# Fitting a nanobody to a bacterial lipoprotein

How does a binder cover greasy side chains while satisfying the charges right beside them? This site on a bacterial periplasmic or secreted lipoprotein mixes leucine, isoleucine and valine with arginine and glutamate, across strands, a loop and a helical surface.

Target sequence: MKPISGKELSRAVERRGWELLRVAGSHHIYGKQGSVVRLSIPIHGNTPLKTGLLRHLMKMAEVGEDEI

Starting nanobody: EVQLVESGGGLVQPGGSLRLSCAASGFSFSDYLMSWVRQAPGKGLEWVATILADDGRAYYVDSVKGRFTISRDNAKKSLYLQMNSLRAEDTAVYYCAREADAGILWDALEAFDHRGQGTLVTVSS

The two are predicted to dock like this:
């Protein structure tokens, strides 16, 4: 799995139609029309997300590895 | 003390309309995303709609899009749900819910830290 930052993941989920609902500290909270799901993406400059967190967020956002 | 009080439910014919209200107190209403959720008889909770705190953008479950409109009045600390073109499937107890931040990943139903006692909507011919 390619390591990416929260900023990079945010752009990928936005391309899939997720929208920023609010900012809570370092976390950007995303939602999508028709979905009850919220994504909490930590933003710490260019620091890569931990692989487990990244995989989990991508699964819930339905973002493939080819999209990051 | 956080309180949410729903009102406006009742019996309505299919195709009819109702407007639900929720009076909030005990917290900074304008700082929170607010939602309507519902529970049909014998079923689990279903998310219906969410409205953002400051710019009024709204998000809906697909089954109510075009029929329901969520709105808020931050000055009156009130949340509303205008329900048009009601169907039998909309029969449920409707709850006003405050959405809290929850961990890393959640659905909106898991994020609600407070909800009122509910108001019953019955759609029956």
């Amino acid at each position: 799995m390619k390591p990416i930052s929260g900023k990079e993941l945010s752009r990928a989920v936005e391309r899939r139609g997720w929208e920023l609902l609010r900012v809570a500290g370092s976390h950007h909270i995303y939602g999508k029309q028709g979905s009850v799901v919220r994504l909490s993406i930590p933003i710490h400059g260019n620091t890569p997300l931990k692989t487990g967190l990244l995989r989990h967020l991508m699964k819930m956002a339905e973002v493939g590895e080819d999209e990051i | 003390e956080v309180q949410l009080v729903e009102s406006g439910g009742g019996l309505v014919q299919p195709g009819g309309s109702l407007r639900l209200s929720c009076a909030a107190s005990g917290f900074s209403f304008s700082d929170y995303l607010m939602s309507w959720v519902r529970q049909a008889p014998g079923k689990g909770l279903e998310w219906v709609a969410t409205i953002l705190a400051d710019d009024g953008r709204a998000y809906y479950v697909d089954s109510v899009k075009g029929r329901f409109t969520i709105s808020r009045d931050n000055a009156k600390k009130s949340l509303y749900l205008q329900m048009n073109s009601l169907r039998a499937e909309d029969t449920a107890v409707y709850y006003c819910a405050r959405e809290a931040d929850a961990g890393i990943l959640w659905d909106a139903l898991e994020a609600f830290d407070h909800r009122g006692q509910g108001t019953l909507v019955t759609v029956s011919s």

The structures and the changes in binding all come from computation, not from measurement. Each design is compared with the parent sequence, meaning the best so far. Numbering is sequential along each chain, and residues belong to the binder unless marked as the target's.

## 1. L33A/Y59M

L33 in CDR1 rests against target L21 and R22. Y59 in CDR2 hydrogen-bonds to target E19 and lies against target E19, L21, K32 and Q33. What's the verdict on L33A/Y59M?

Unfavourable, with weaker predicted binding. No reliable pose emerges. Alanine offers less surface and methionine lacks the hydroxyl, so either mutation could be responsible.

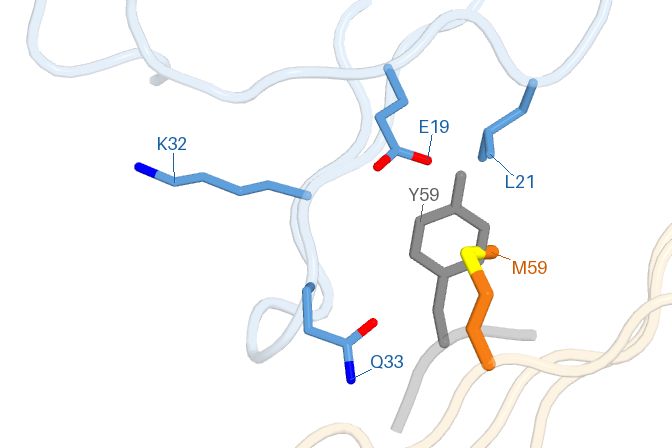
Y59M is shown near target E19, L21, K32 and Q33, with the old side chain gray, the new one orange and target residues blue. Throughout, dashed lines are the polar contacts of just the one model drawn; the text follows the consensus of the predictions, so the two can differ.

## 2. L52F/R57H

In CDR2, L52 touches target L21, while R57 forms a salt bridge with target E19 and hydrogen-bonds to the target's L20 backbone. Would ordering L52F/R57H give a better binder?

No, a worse one is predicted. Its placement is uncertain. Phenylalanine may crowd its neighbours, and the shorter, mostly neutral histidine is probably a poor substitute in a salt bridge.

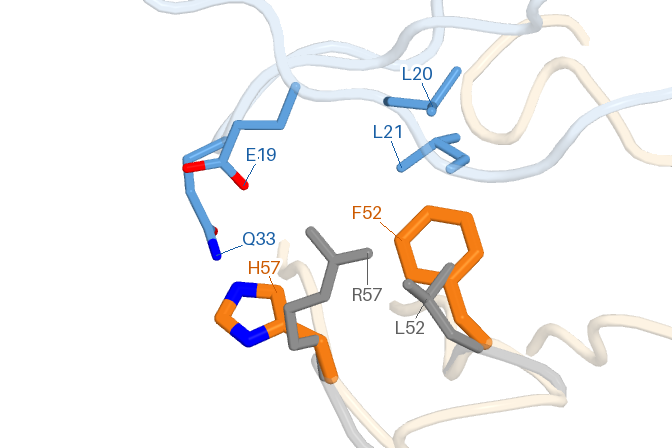
L52F/R57H is laid onto the parent's pose near target E19, L20, L21 and Q33.

## 3. L105Y

L105 in CDR3 leans on target H56. Is L105Y a gain or a loss for binding?

A gain, by prediction, and this design becomes the parent sequence. Y105 lies against target I29 and R38 instead, while D101 trades its salt bridge with target R22 for a backbone hydrogen bond. Contact around target R38 may suit this position better than contact with the helix.

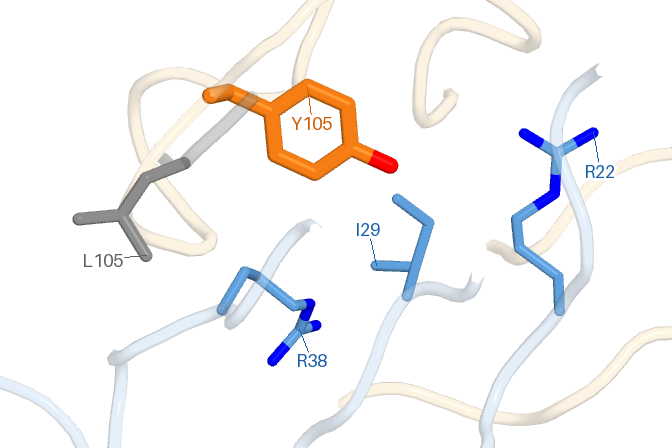
L105Y appears near target R22, I29 and R38, with the old binder laid onto the new pose.

## 4. L33I

L33 covers target L21 and R22. Does L33I improve complementarity?

No, modelled binding is about the same, and leucine stays. I33 touches only target R22, and W106 loses contact with target M60. An equally large hydrophobic side chain seems to serve despite its different branching.

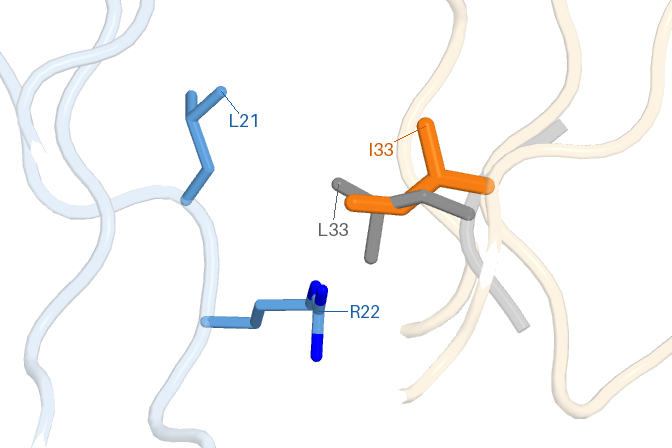
L33I is shown beside target L21 and R22.

## 5. A100G/A108L

In CDR3, the A100 backbone hydrogen-bonds to target R22, and A108 pairs backbone to backbone with target V36. How does binding shift, if at all, with A100G/A108L?

It shifts downward in the prediction. Both bonds persist, L108 presses on target V36 and R38, and D101 regains its salt bridge. However, W47 leaves target S35, and T50 and A58 lose their hydrogen bonds to target R38 and Q33, respectively. Leucine may displace neighbours, or glycine may loosen the loop.

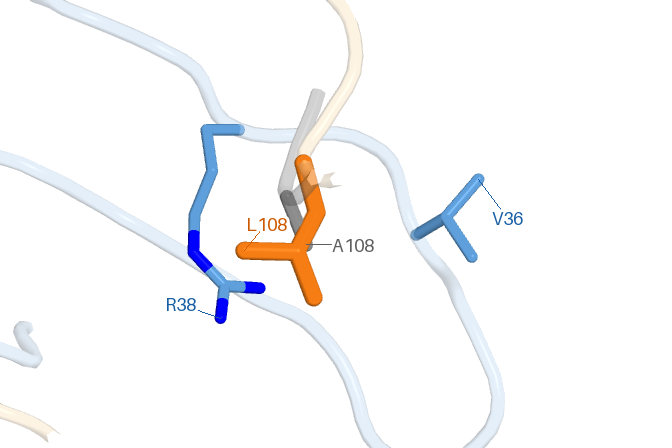
A108L is shown beside target V36 and R38.

## 6. L33W

L33 sits against target L21 and R22. Should L33W be considered a gain-of-binding variant?

No, it is predicted to lose binding heavily. The model finds no dependable pose, which suggests that the indole ring is too large for leucine's space.

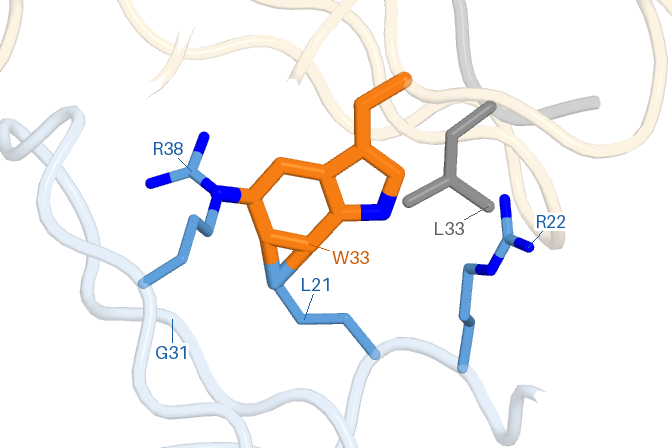
L33W appears with target L21, R22, G31 and R38.

## 7. T50D/W106V

T50 in CDR2 hydrogen-bonds to target R38. W106 in CDR3 pairs with that residue backbone to backbone and covers target H56, L57 and M60. What's the verdict on T50D/W106V?

Very unfavourable, with far weaker predicted binding and no trustworthy pose. Valine probably cannot span the helical patch, and aspartate may be costly to bury even near an arginine. This design cannot separate the two effects.

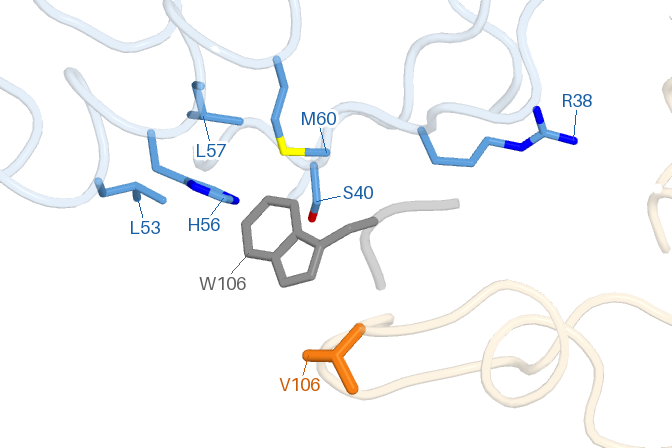
W106V is laid onto the parent's pose near target R38, S40, L53, H56, L57 and M60.

## 8. F112I

F112 in CDR3 makes no lasting contact with the target. Would ordering F112I give a better binder?

Yes, a better one is predicted, and it becomes the parent sequence. I112 has no consistent target contact either, so the contacts do not explain the gain. An effect on the shape of CDR3 is possible.

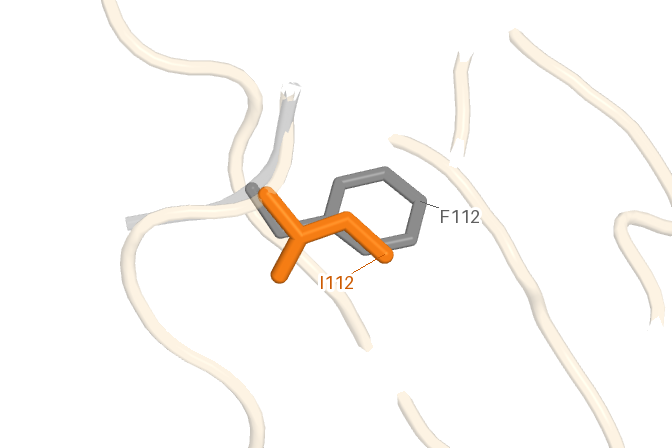
F112I is shown with no target residue close enough to draw.

## 9. S28T

S28 in CDR1 has no regular partner on the target. Is S28T a gain or a loss?

Seemingly neither: the prediction is a wash, and serine stays. T28 also lacks a partner, so its extra methyl group presumably matters little.

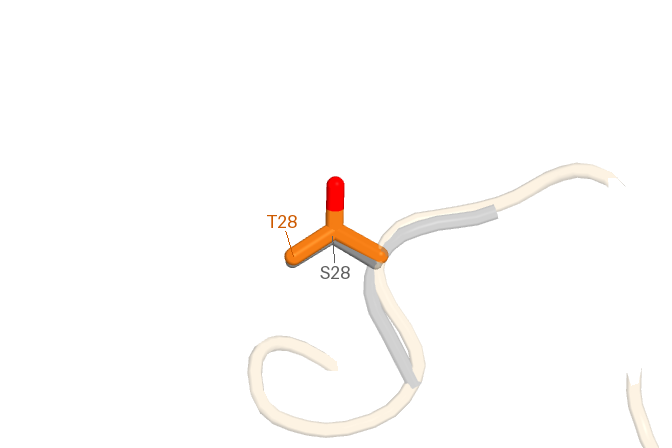
S28T appears with no target residue within drawing range.

## 10. G56S/A100S

G56 in CDR2 has no persistent target contact, while the A100 backbone bonds to target R22. Does G56S/A100S improve the interface?

Yes, computed binding improves, and both mutations enter the parent sequence. S56 gains no partner and S100 keeps the same bond. Serine might restrain a loop or suit an exposed position, but the contacts give no explanation and neither mutation can be credited alone.

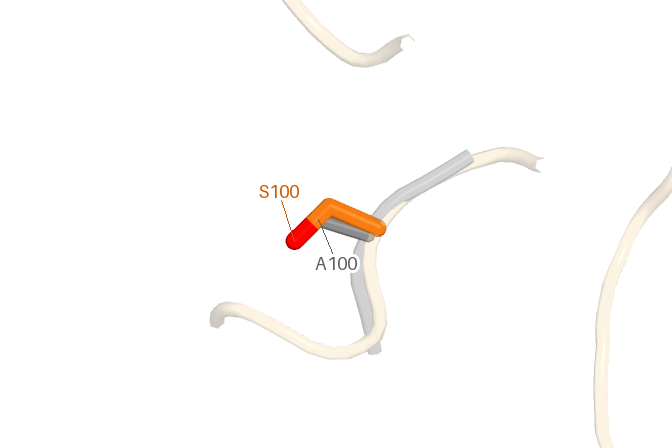
A100S is shown with no target residue near enough to draw.

## 11. L52F

L52 rests on target L21. How does binding shift with L52F alone?

Predicted binding shifts sharply downward. F52 still touches target L21, but the A58 backbone loses its hydrogen bond to target Q33. The larger ring may push CDR2 out of position.

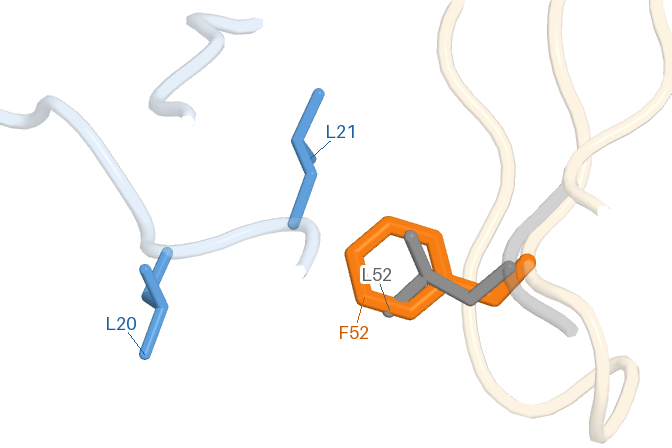
L52F is shown beside target L20 and L21.

## 12. L33E

L33 meets both L21 and the positively charged R22 on the target. Should L33E count as a gain-of-binding variant?

No, the predicted loss is large. E33 touches target R22 and forms a salt bridge with it, but leaves target L21. Isoleucine gives up that contact harmlessly, so the likelier cost is stripping water from a carboxylate, which the salt bridge may not repay.

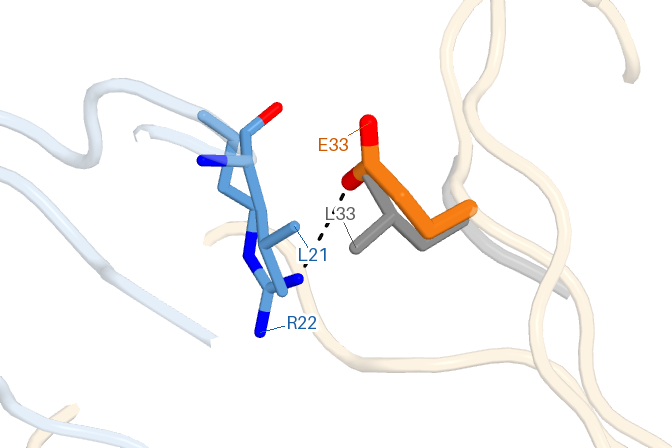
L33E appears with target L21 and R22.

## 13. Y59W

Y59 lies across target E19, L21, K32 and Q33, hydrogen-bonding to the glutamate. What's the verdict on Y59W?

Strongly unfavourable, with much weaker modelled binding. W59 touches the same residues but lacks the hydrogen bond. The tyrosine hydroxyl probably matters, although the larger ring may also fit poorly.

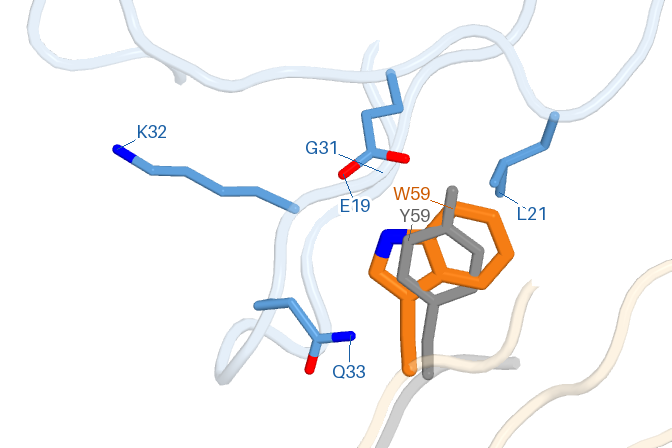
Y59W is shown among target E19, L21, G31, K32 and Q33.

## 14. L33G

L33 supplies a hydrophobic surface to target L21 and R22. Would ordering L33G give a better binder?

No, a far worse one is expected. G33 holds no contact, and target R38 loses both its hydrogen bond with T50 and its salt bridge with E99. New contacts, from D62 to target G34 and from the Y105 backbone to target S40, do not compensate. Removing the side chain probably leaves a cavity that unsettles nearby polar pairs.

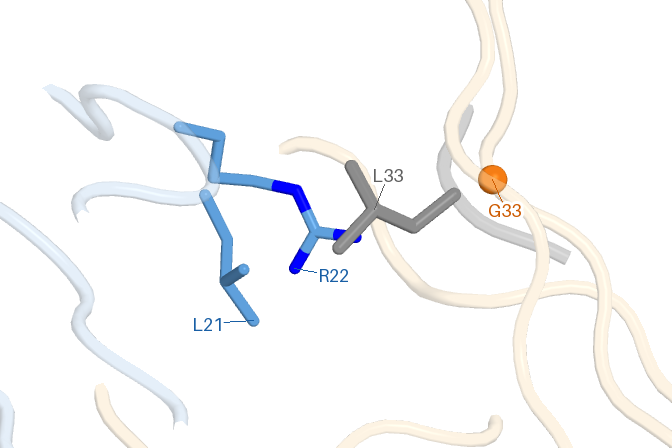
L33G is shown next to target L21 and R22.

## 15. D101A

D101 in CDR3 hydrogen-bonds to target R22 through its backbone. Is D101A a gain or a loss?

A loss, according to the prediction. A101 keeps the backbone bond, so the contacts do not account for it. Aspartate's charge may attract the arginine even without a stable salt bridge.

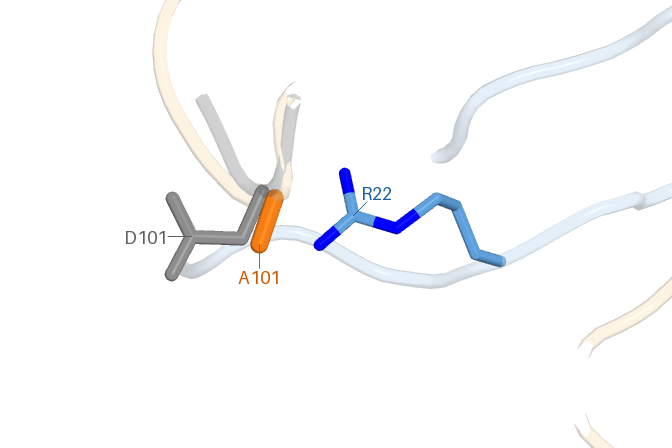
D101A appears beside target R22.

## 16. D101E

D101 sits by target R22, linked through a backbone hydrogen bond. Does D101E improve complementarity?

No, computed binding worsens. E101 retains both the bond and the charge, so charge alone seems insufficient. Aspartate's shorter reach may place the carboxylate better or help shape the loop.

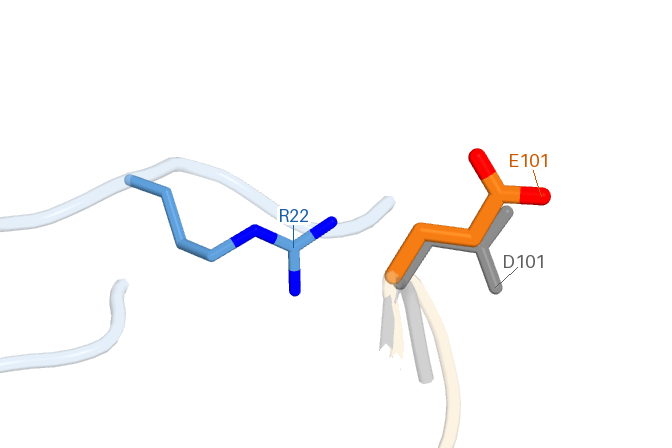
D101E is shown with target R22.

## 17. L109P

L109 in CDR3 only grazes target V36. How does binding shift with L109P?

It is predicted to fall steeply, and no pose is convincing. Proline restricts the backbone and removes an amide hydrogen, which may disturb the pairing of neighbouring A108 with target V36.

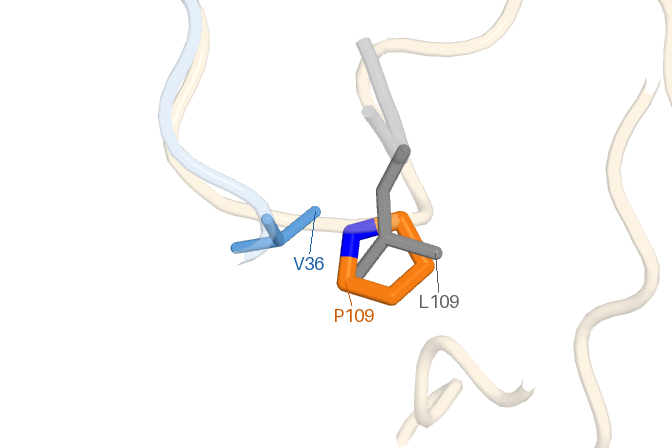
L109P appears near target V36.

## 18. Y105V

In the current parent sequence, Y105 hydrogen-bonds to target R22 and lies against target R22, I29 and R38. Should Y105V be considered a gain-of-binding variant?

No, it is predicted to be roughly neutral, and tyrosine stays. V105 touches target R38 and makes a backbone hydrogen bond to target S40. The ring thus seems dispensable. What tyrosine and valine share, and the starting leucine lacks, is contact with target R38.

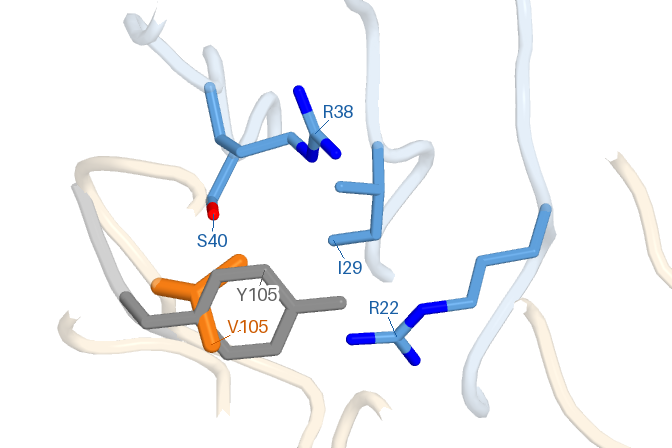
Y105V is shown with target R22, I29, R38 and S40.

## 19. R57F

R57 forms a salt bridge with target E19. What's the verdict on R57F?

Very unfavourable, with far weaker predicted binding. F57 merely brushes target E19 and Q33, and Y105 loses contact with target I29. The likely cause is that an uncharged ring cannot replace arginine as the glutamate's partner.

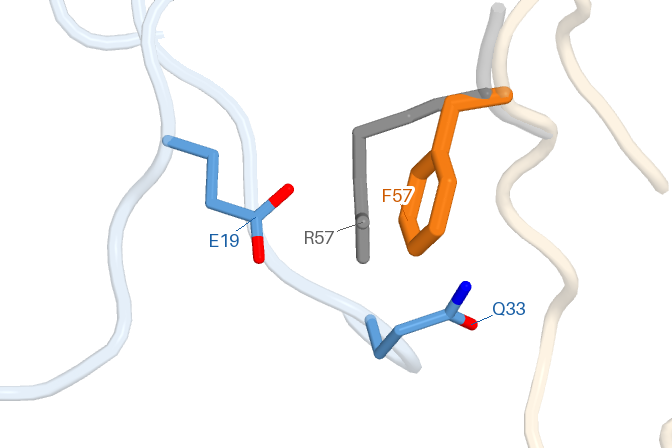
R57F appears beside target E19 and Q33.

## What this target wants

The best is design 10, which carries G56S/A100S/L105Y/F112I. It is predicted to bind far better than the start, with a confidently modelled interface.

Final sequence: EVQLVESGGGLVQPGGSLRLSCAASGFSFSDYLMSWVRQAPGKGLEWVATILADDSRAYYVDSVKGRFTISRDNAKKSLYLQMNSLRAEDTAVYYCARESDAGIYWDALEAIDHRGQGTLVTVSS

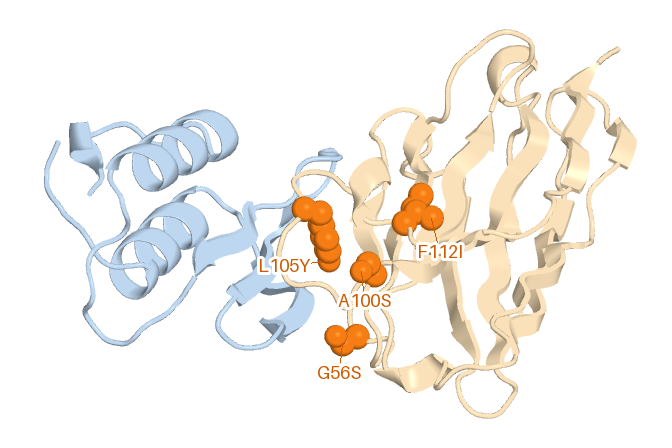
The final complex has the target in pale blue, the binder in pale orange and the side chains that differ from the start as orange spheres.

The predictions favour medium-sized aliphatic side chains around target L21 and R22: leucine or isoleucine at binder position 33, and leucine at 52. Target E19 is best served by the charge of R57 and the hydroxyl of Y59, while target R38 pairs with T50 and E99.

CDR3 contributes largely through backbone hydrogen bonds to target R22, V36, R38 and S40, with W106 covering target L53, H56 and L57. The evidence for keeping T50 and W106 comes only from their joint replacement. The predictions prefer aspartate at binder position 101 and tyrosine or valine at 105. They also favour I112 and the S56/S100 pair, for reasons the contacts leave open.

They argue against tryptophan, glutamate or glycine at 33, phenylalanine at 52 or 57, tryptophan at 59 and proline at 109. As L33E and A100G/A108L show, a design can add contacts and still lose predicted binding.